# Interface mutations in a minibinder against an AGE family epimerase/isomerase

A tryptophan, presenting its broad aromatic face near acidic side chains, marks the site examined here on an AGE family epimerase/isomerase from the Rhizobium/Agrobacterium group. The binder is a 70-residue minibinder with one helix and four strands. All structures and outcomes described here are computed predictions, and none is an experimental measurement.

Target sequence: GWQGPWKDALLHGLSWFEKVYRLENGLYGNLADQTGRLIDPSFDLYNQAFALFAAAQAAASLPERRDEMRGRALDILAILERDYKHPVAGFEEANPPRTPLCSNPHMHLFEAMLAWEVQDPDGPWSALADEIADLALNRFIDGGNGGLREFFAHDWTPHDSDRGRIMEPGHQFEWAWLLVRWGSLRGNDEAIGKAKRLFEIGEAYGICPRRKVAVMSLYDDFSVHDGLARLWPQTEWLKASVRLASVTGGEERQRYLASGLSAIGALQPFLDTPVKGLWFDKWPADRPMLDEPAPASTFYHIVCAIYE

Starting binder: SKLLLKIVEVLSFFMNMFGAKDPDSDLFVKIEDKGDDVYLYLKVIKKFGQEHKATAIINKKTLEVESKLD

This is the structural model for those sequences.
């Protein structure tokens, strides 16, 4: 159950985000200074997706504030639908429209829509989740190789530059995790099948064989584009492994459980360093993280600065 | 391992809130086992030096989460 003032502090902390970043029109800005004053009020689709998701989480945690959070979410949605709706499906990155269009903000919109579907099943959320799922299954995921792209032309075809070739292992895992959730809710075996292929791509091509961690990006021929490793893709690898295990059986389930153990191994270097209180987020391809002394003269910046 | 998955879910929430996935952002994480609870400390430094900090407390038995922006 709910446990006293820390839950209130969580919701007040999320409310601080609302106070600092929420614009008069109901959308959310991008950048605040150290005092919490908003510096950059410009539109960013990702930030609106997160605001929608955070409101859903707040509604779930404090049901007495559900109507307030729903109102805020519907205000955001109304503006997105009025001013940023893509003529085919999904949402624009700007008004007037600009390219590239991006799958990543839609991933977070998708998660937010699924969360709101639970909190407000009579609202517009299920239809939007289905629209985004369809966009992912038919446009974001490449029909030839099954991998999910990051950047698109305005008609939702891959962007014409090298950017259109980018596939991120972390996002393969994250979209796999979401598509299994949606597919299970809808009884959609195609979505689950495509999620398994995304996971396969992330694991077969996105894991550095030496470091045993997911790298930041691949090209669409699955060669490595950016061999840097960060903490967050490893978290998505674990989440996807467990989710896929939960919807499979027999040997297939055992393979996903083994994948989960590998993901735990990949997390450990980032979370359990030899120097207590120091945590590494970034691991360049040419360096062993666990063998490094305290950062001094490497290309890898001291990103594990003192916490408090 | 249900605890680990919860820790990962809480990390994901704050990483998304603070934009930790941006290439120009730096992420700092500390995890402390304090008996009945696990304390998770997260700090993100944005490209112009802005800091965002959070503390989360995860109960080991119930998996209930409390958090605070610092």
């Amino acid at each position: 159950g709910w446990q006293g003032p820390w839950k209130d502090a969580l919701l007040h902390g999320l409310s601080w985000f609302e106070k600092v970043y929420r614009l008069e029109n109901g959308l959310y800005g991008n950048l605040a200074d150290q005092t919490g004053r908003l510096i950059d009020p410009s539109f960013d689709l990702y930030n609106q997706a997160f605001a929608l998701f955070a409101a859903a989480q707040a509604a779930a945690s404090l049901p007495e504030r559900r109507d307030e959070m729903r109102g805020r979410a519907l205000d955001i949605l109304a503006i997105l639908e009025r001013d940023y709706k893509h003529p085919v499906a999904g949402f624009e990155e700007a008004n007037p429209p600009r390219t590239p269009l991006c799958s990543n903000p839609h991933m977070h919109l998708f998660e937010a829509m699924l969360a709101w579907e639970v909190q407000d099943p009579d609202g517009p959320w299920s239809a939007l989740a289905d629209e985004i799922a369809d966009l992912a299954l038919n446009r974001f995921i490449d029909g030839g190789n099954g991998g999910l792209r990051e950047f698109f032309a305005h008609d939702w075809t891959p962007h014409d530059s090298d950017r259109g070739r980018i596939m991120e292992p972390g996002h393969q895992f994250e979209w796999a995790w979401l598509l299994v959730r949606w597919g299970s809710l809808r009884g959609n075996d195609e979505a689950i099948g495509k999620a398994k292929r995304l996971f396969e791509i992330g694991e077969a091509y996105g894991i550095c064989p030496r470091r045993k961690v997911a790298v930041m990006s691949l090209y669409d021929d699955f060669s490595v584009h950016d061999g840097l490793a960060r903490l967050w893709p490893q978290t998505e690898w674990l989440k996807a492994s467990v989710r896929l295990a939960s919807v499979t059986g027999g040997e297939e389930r055992q393979r996903y459980l083994a994948s989960g153990l590998s993901a735990i191994g990949a997390l450990q270097p980032f979370l359990d360093t030899p120097v207590k209180g120091l945590w590494f987020d970034k691991w360049p391809a040419d360096r062993p993280m666990l063998d490094e002394p305290a950062p001094a003269s490497t290309f890898y910046h001291i990103v594990c600065a003192i916490y408090e | 391992s249900k605890l680990l998955l919860k820790i990962v879910e809480v990390l994901s929430f704050f990483m998304n809130m603070f934009g930790a996935k941006d290439p120009d952002s730096d992420l700092f994480v500390k995890i402390e086992d304090k008996g009945d609870d696990v304390y998770l400390y997260l700090k993100v430094i944005k490209k112009f030096g802005q800091e965002h900090k959070a503390t989360a407390i995860i109960n080991k038995k119930t998996l209930e989460v409390e958090s605070k922006l610092d």

The binder helix runs from target L238 and V242, past the tryptophan W232, to Y46 and F50. The following loop lies along target R230 and K282, and the strands reach target L271, W279, L31 and W16. Mutations always refer to the binder. Each candidate is built from, and compared with, the best design so far, called the reference.

## 1. A20S, K30L and E64M

Binder A20 forms a backbone hydrogen bond to target R230, binder K30 rests against target W279, and binder E64 grazes target Q3. Against the reference, predicted binding is far weaker. The candidate cannot be placed reliably, so no contacts are available to apportion the loss among the mutations. The starting design remains the reference.

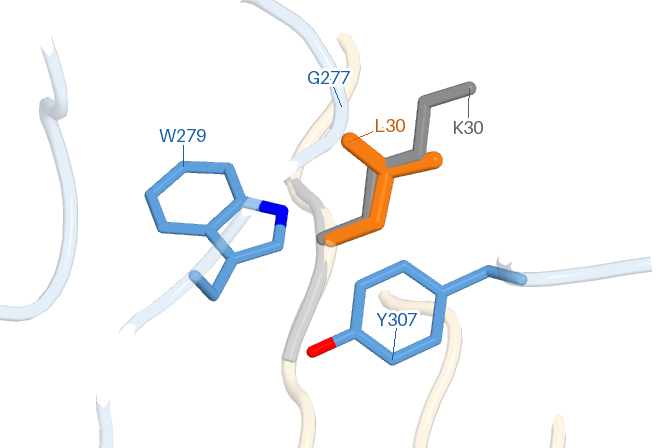
K30L overlaid on the earlier pose near target G277, W279 and Y307, with the old side chain gray, the new one orange and target residues blue. Throughout, dashed lines are the polar contacts of just the one model drawn; some don't hold up in repeat predictions, and the text doesn't count them.

## 2. D26N

Binder D26, in the first strand, forms a salt bridge with target K282. When D26N is applied, binding is expected to persist essentially unchanged. Asparagine hydrogen-bonds to the same lysine, suggesting that a neutral polar partner suffices. The mutation is not carried forward.

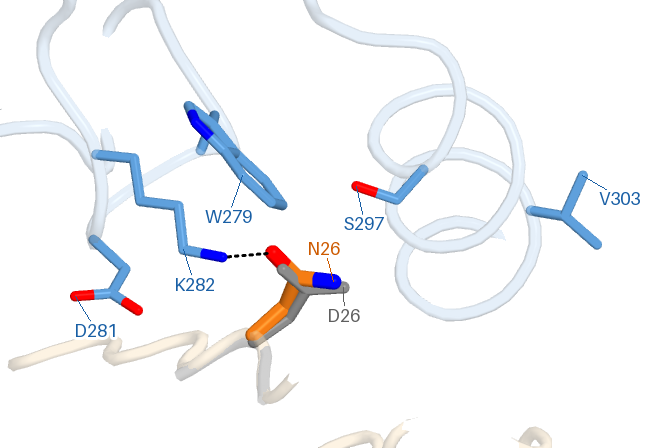
D26N near target W279, D281 and K282.

## 3. M17R

Binder M17, in the helix, lies against target F50. M17R yields a binder predicted to grip the target far less firmly than the reference. No dependable pose emerges, plausibly because burying a charged guanidinium group is costly in aromatic surroundings that accommodate methionine. The reference keeps M17.

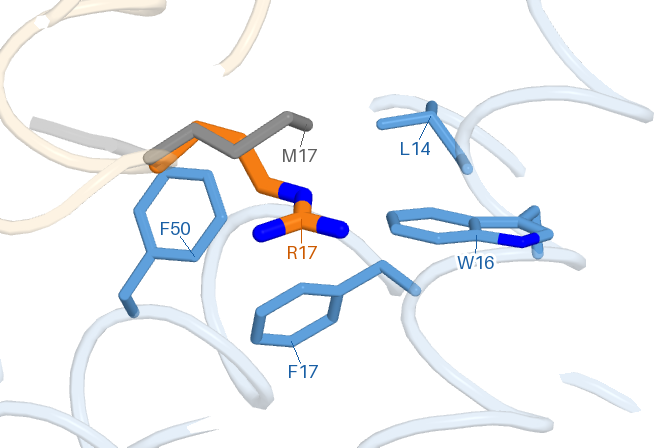
M17R overlaid on the earlier pose among target L14, W16, F17 and F50.

## 4. N16D, I31L and Q50I

Binder N16, in the helix, hydrogen-bonds to target Y46 and touches F50. In the strands, binder I31 contacts target L271, and binder Q50 lies along target L31, A32 and D33. In the model, the combination appears to boost binding, and it becomes the reference.

Binder D16 keeps both partners, though not the backbone bond to target Y46, and binder L31 still meets target L271. Binder I50 extends its contact to target Q34. Elsewhere, binder L3 and K46 gain packing against target I302 and L31, respectively. Broader nonpolar contact may explain the gain, but no single mutation can be credited.

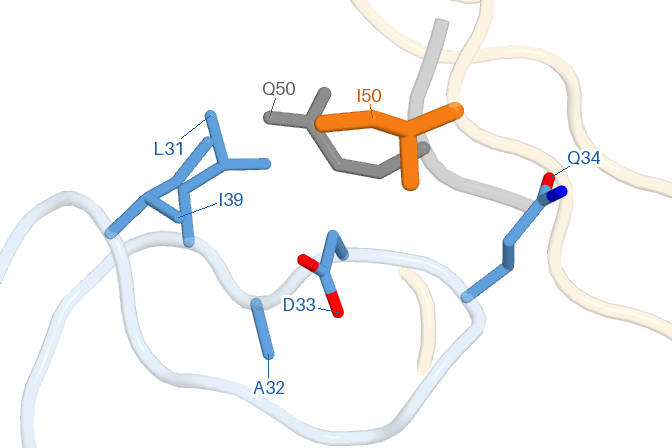
Q50I beside target L31, A32, D33 and Q34.

## 5. L3I, M17I and D22T

Binder L3 contacts target I302, binder M17 sits against target W16 and F50, and the backbone of binder D22 bonds to target R230. With these mutations, the modelled interaction is severely undermined, and the reference stands.

Binder T22 preserves the backbone bond, but I3 only brushes its partner and I17 loses target W16. Binder F13 and F18 lose aromatic contacts, while D16 gives up its bond to target Y46 and sits near the like-charged target E111. The β-branched isoleucines may unsettle the helix against the target, although their effects are not isolated.

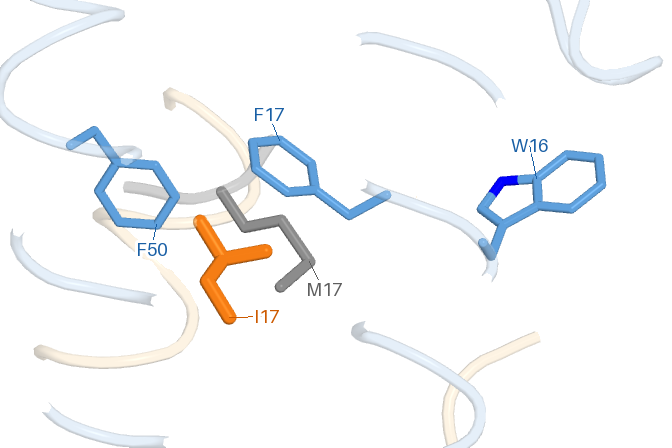
M17I with target W16, F17 and F50.

## 6. K21N

Binder K21, in the loop after the helix, forms a salt bridge with target E174, lies against W232 and bonds through its backbone to R230. K21N is predicted to be a strongly affinity-reducing change and is not retained. The complex has no reliable pose. Asparagine probably lacks both the charge to pair with glutamate and the aliphatic length to cover the tryptophan.

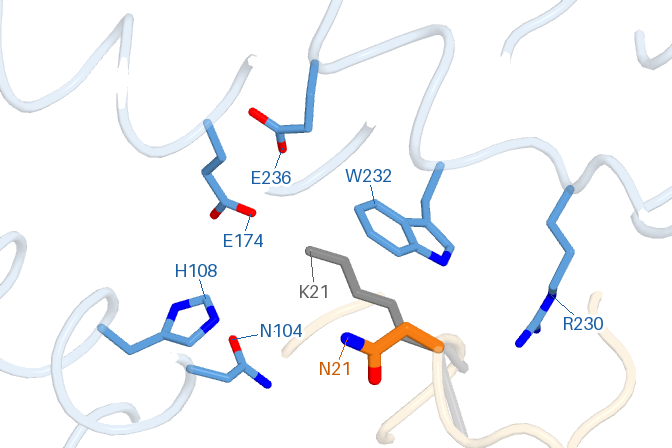
K21N near target E174, R230, W232 and E236.

## 7. L4Y, F28L and K46V

Binder L4 nestles among target L238, I264, I302 and I306, while binder F28 and K46 touch target W279 and L31, respectively. Relative to the reference, computed binding is much weaker, and the mutations are dropped. No trustworthy placement is found. Tyrosine may crowd the aliphatic pocket, but the smaller strand residues could also forfeit packing.

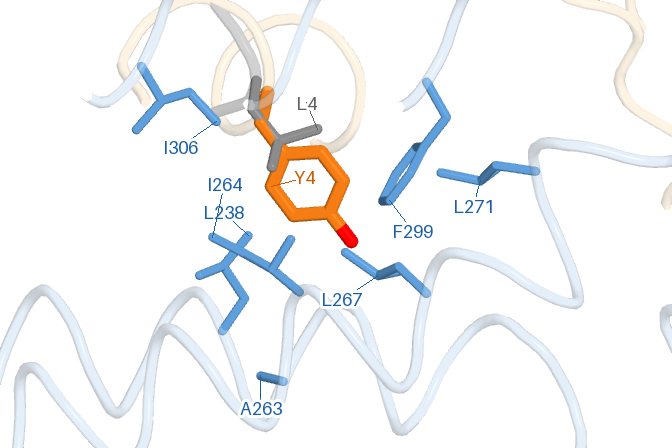
L4Y overlaid on the earlier pose near target L238, I264, L267 and I306.

## 8. L4I, H52Y and L69V

Binder L4 occupies that same aliphatic pocket, and binder H52 and L69, in the third and fourth strands, both touch target W16. When these mutations are applied, binding is predicted to strengthen, and the candidate becomes the reference.

Binder Y52 and V69 both stay on target W16, and the tyrosine adds hydrogen bonds to target Y21 and the backbone of A32. Binder I4 retains only target I302, and binder I50 loses target Q34. The added polar bonds are a plausible source of the gain, though Y52 is not tested alone.

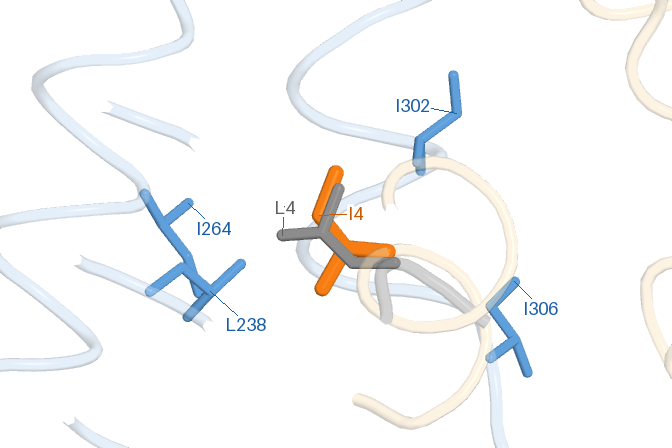
L4I among target L238, I264, I302 and I306.

## 9. K2M

Binder K2, at the start of the helix, has no persistent contact with the target. K2M yields a binder expected to grip more firmly, and this becomes the reference. Methionine likewise finds no stable partner. Binder Y52 gains packing against target A32, but the contacts do not explain how the mutation helps.

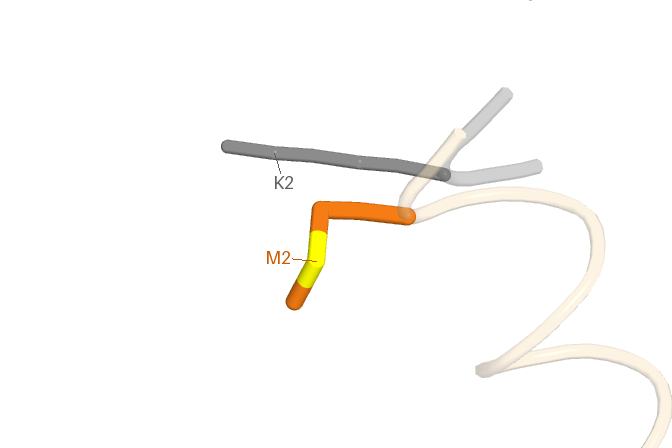
K2M, with no target residue close enough to be drawn.

## 10. L11A, D16E and Y52F

Binder L11 touches target L231, and binder D16 engages target Y46 and F50. Binder Y52 lies against target W16 and A32 and hydrogen-bonds to Y21 and the A32 backbone. In the model, these mutations appear to compromise binding severely, and none is kept.

Binder A11 no longer reaches the target, and E16 keeps its partners but approaches the like-charged target E174. Binder F52 touches target W16 and D33 without the former hydrogen bonds. Binder L5 and L31 also lose packing. Reduced burial, repulsion and the missing hydroxyl may all contribute.

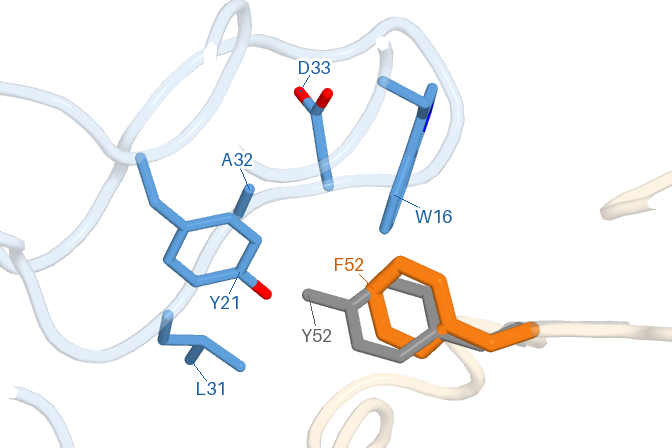
Y52F near target W16, Y21, A32 and D33.

## 11. S1T, L27A and E32Q

Binder L27 rests on target L231 and D281, whereas binder S1 and E32 only skim target I306 and T298, respectively. Owing to these mutations, the predicted interaction is undermined, and the reference is unchanged.

Binder A27 stays on target D281 and adds a backbone bond there, but loses target L231. Binder T1 has no lasting contact, and Q32 remains marginal. Binder M15 replaces L11 against target L231, and binder L31 leaves target L271. The shortened side chain at position 27 is the likeliest cause, though not an isolated one.

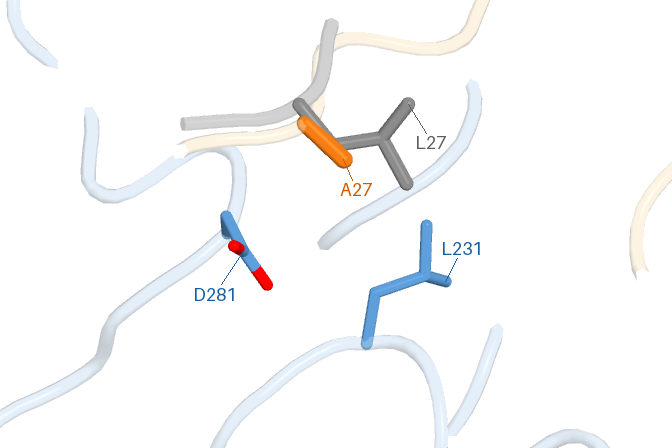
L27A with target L231 and D281.

## 12. L31D, E32N and V38T

Binder L31 contacts target L271 and I302 and forms a backbone bond to T298. Binder E32 grazes target T298, and binder V38 meets target I302. The combination is computed to reduce affinity sharply and is discarded. No pose can be assigned with confidence, probably because charged and polar groups are poor replacements in this hydrophobic patch.

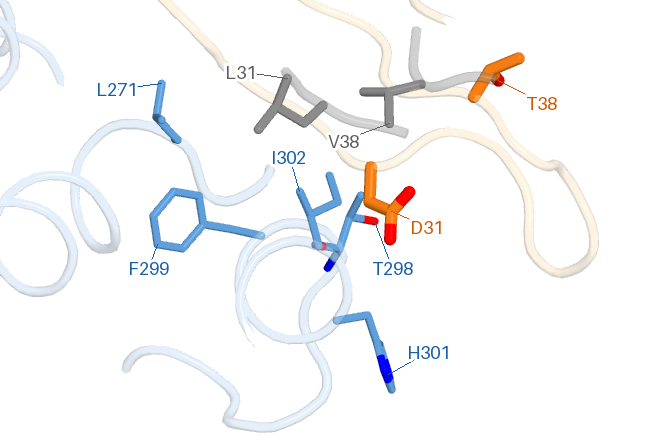
L31D and V38T overlaid on the earlier pose near target L271, T298 and I302.

## 13. L31A

Binder L31, which spans target L271 and I302, is here mutated alone. Compared with the reference, predicted binding is weaker, so leucine stays. Alanine touches target W279 in place of the former partners, and binder L11 and L27 both lose target L231. The bulk of leucine thus seems to support neighbouring contacts as well as its own.

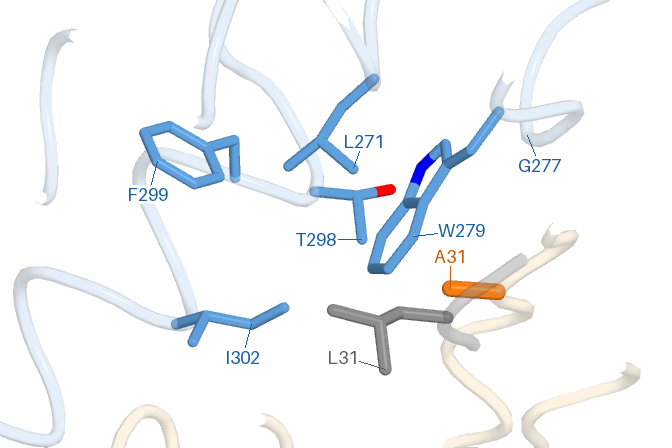
L31A near target L271, W279, T298 and I302.

## 14. S25Y, V29Y and V38I

The backbone of binder S25 bonds to target R230 and K282, while binder V29 and V38 contact target L271 and I302, respectively. When these mutations are applied, binding is expected to weaken greatly, and the reference is retained. The binder's placement becomes uncertain. Every substitution adds bulk, so crowding is plausible, but its source is unresolved.

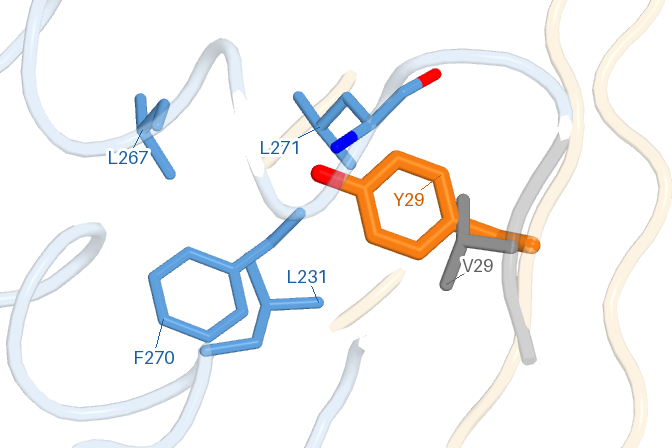
V29Y overlaid on the earlier pose among target L231, L267, F270 and L271.

## 15. V69I

Binder V69 lies against target W16 and forms a backbone bond to H12. V69I yields a binder predicted to grip about as firmly as the reference. Isoleucine preserves these contacts and adds packing against target H12, suggesting room for an extra carbon but little benefit from it. Valine is retained.

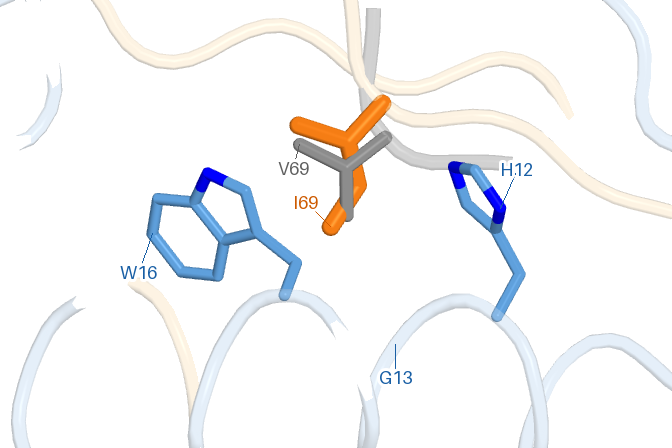
V69I beside target H12, G13 and W16.

## 16. F13H

Binder F13, in the helix, sits against target L10 and F50. In the model, F13H appears to compromise binding severely, and it is not adopted. Histidine only brushes target F50, and the pose shifts. Binder L5 loses target L238 and V242, and binder V10 loses target W6. The smaller, more polar ring probably fails to seat the helix on this nonpolar surface.

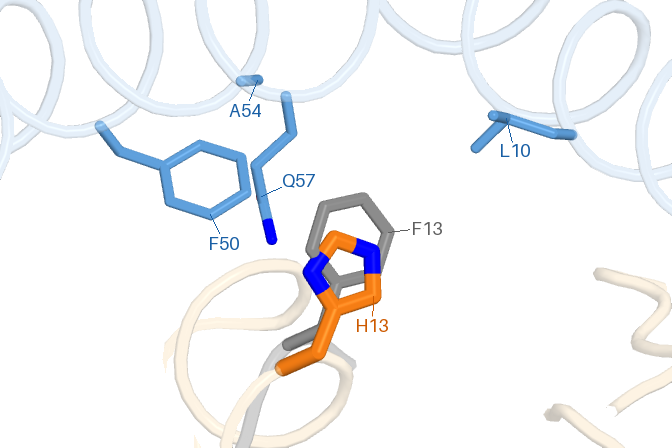
F13H near target L10, F50, A54 and Q57.

## Final design and preferences of the site

The best design is candidate 9, which carries K2M, L4I, N16D, I31L, Q50I, H52Y and L69V. It is predicted to bind far better than the starting design, and its interface is modelled with confidence.

Final binder: SMLILKIVEVLSFFMDMFGAKDPDSDLFVKLEDKGDDVYLYLKVIKKFGIEYKATAIINKKTLEVESKVD

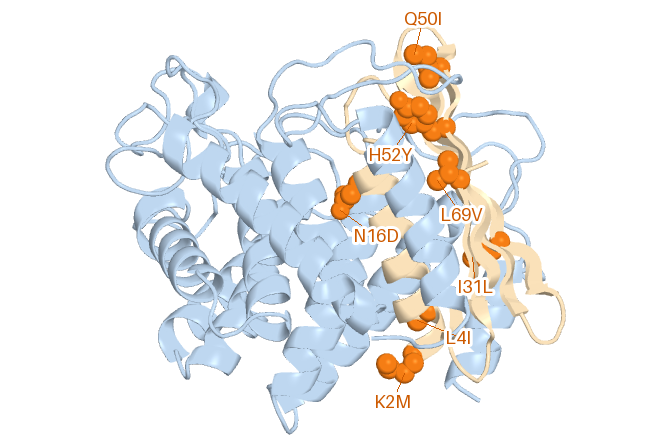
The final complex, with the target pale blue, the binder pale orange and side chains that differ from the start as orange spheres.

The predictions favor a largely hydrophobic binder helix, with phenylalanine at position 13 against target L10 and F50 and flexible methionine at 17 among target W16, F17 and F50. They favor a long, positive side chain at binder position 21, where lysine crosses target W232 and pairs with E174 and E236. At binder position 31, they favor a leucine-sized aliphatic residue against target L271 and I302. Single mutations support each of these preferences, as well as an unexplained one for methionine over lysine at position 2.

With less certainty, combined mutations point to binder Y52 for hydrogen bonds to target Y21 and A32, and a short polar residue at binder position 16 for target Y46. They also suggest keeping binder L11 and L27 on target L231 and compact aliphatic residues at binder positions 4, 29, 38 and 50. The binder loop retains backbone bonds to target R230 and K282, while position 26 tolerates asparagine and position 69 isoleucine.

The predictions disfavor charged or polar groups in the hydrophobic patches, truncation of the packing leucines and loss of the lysine at binder position 21. More tentatively, they disfavor tyrosine at binder positions 4 and 29, β-branching at 17, and a longer acid at 16 that approaches target E174.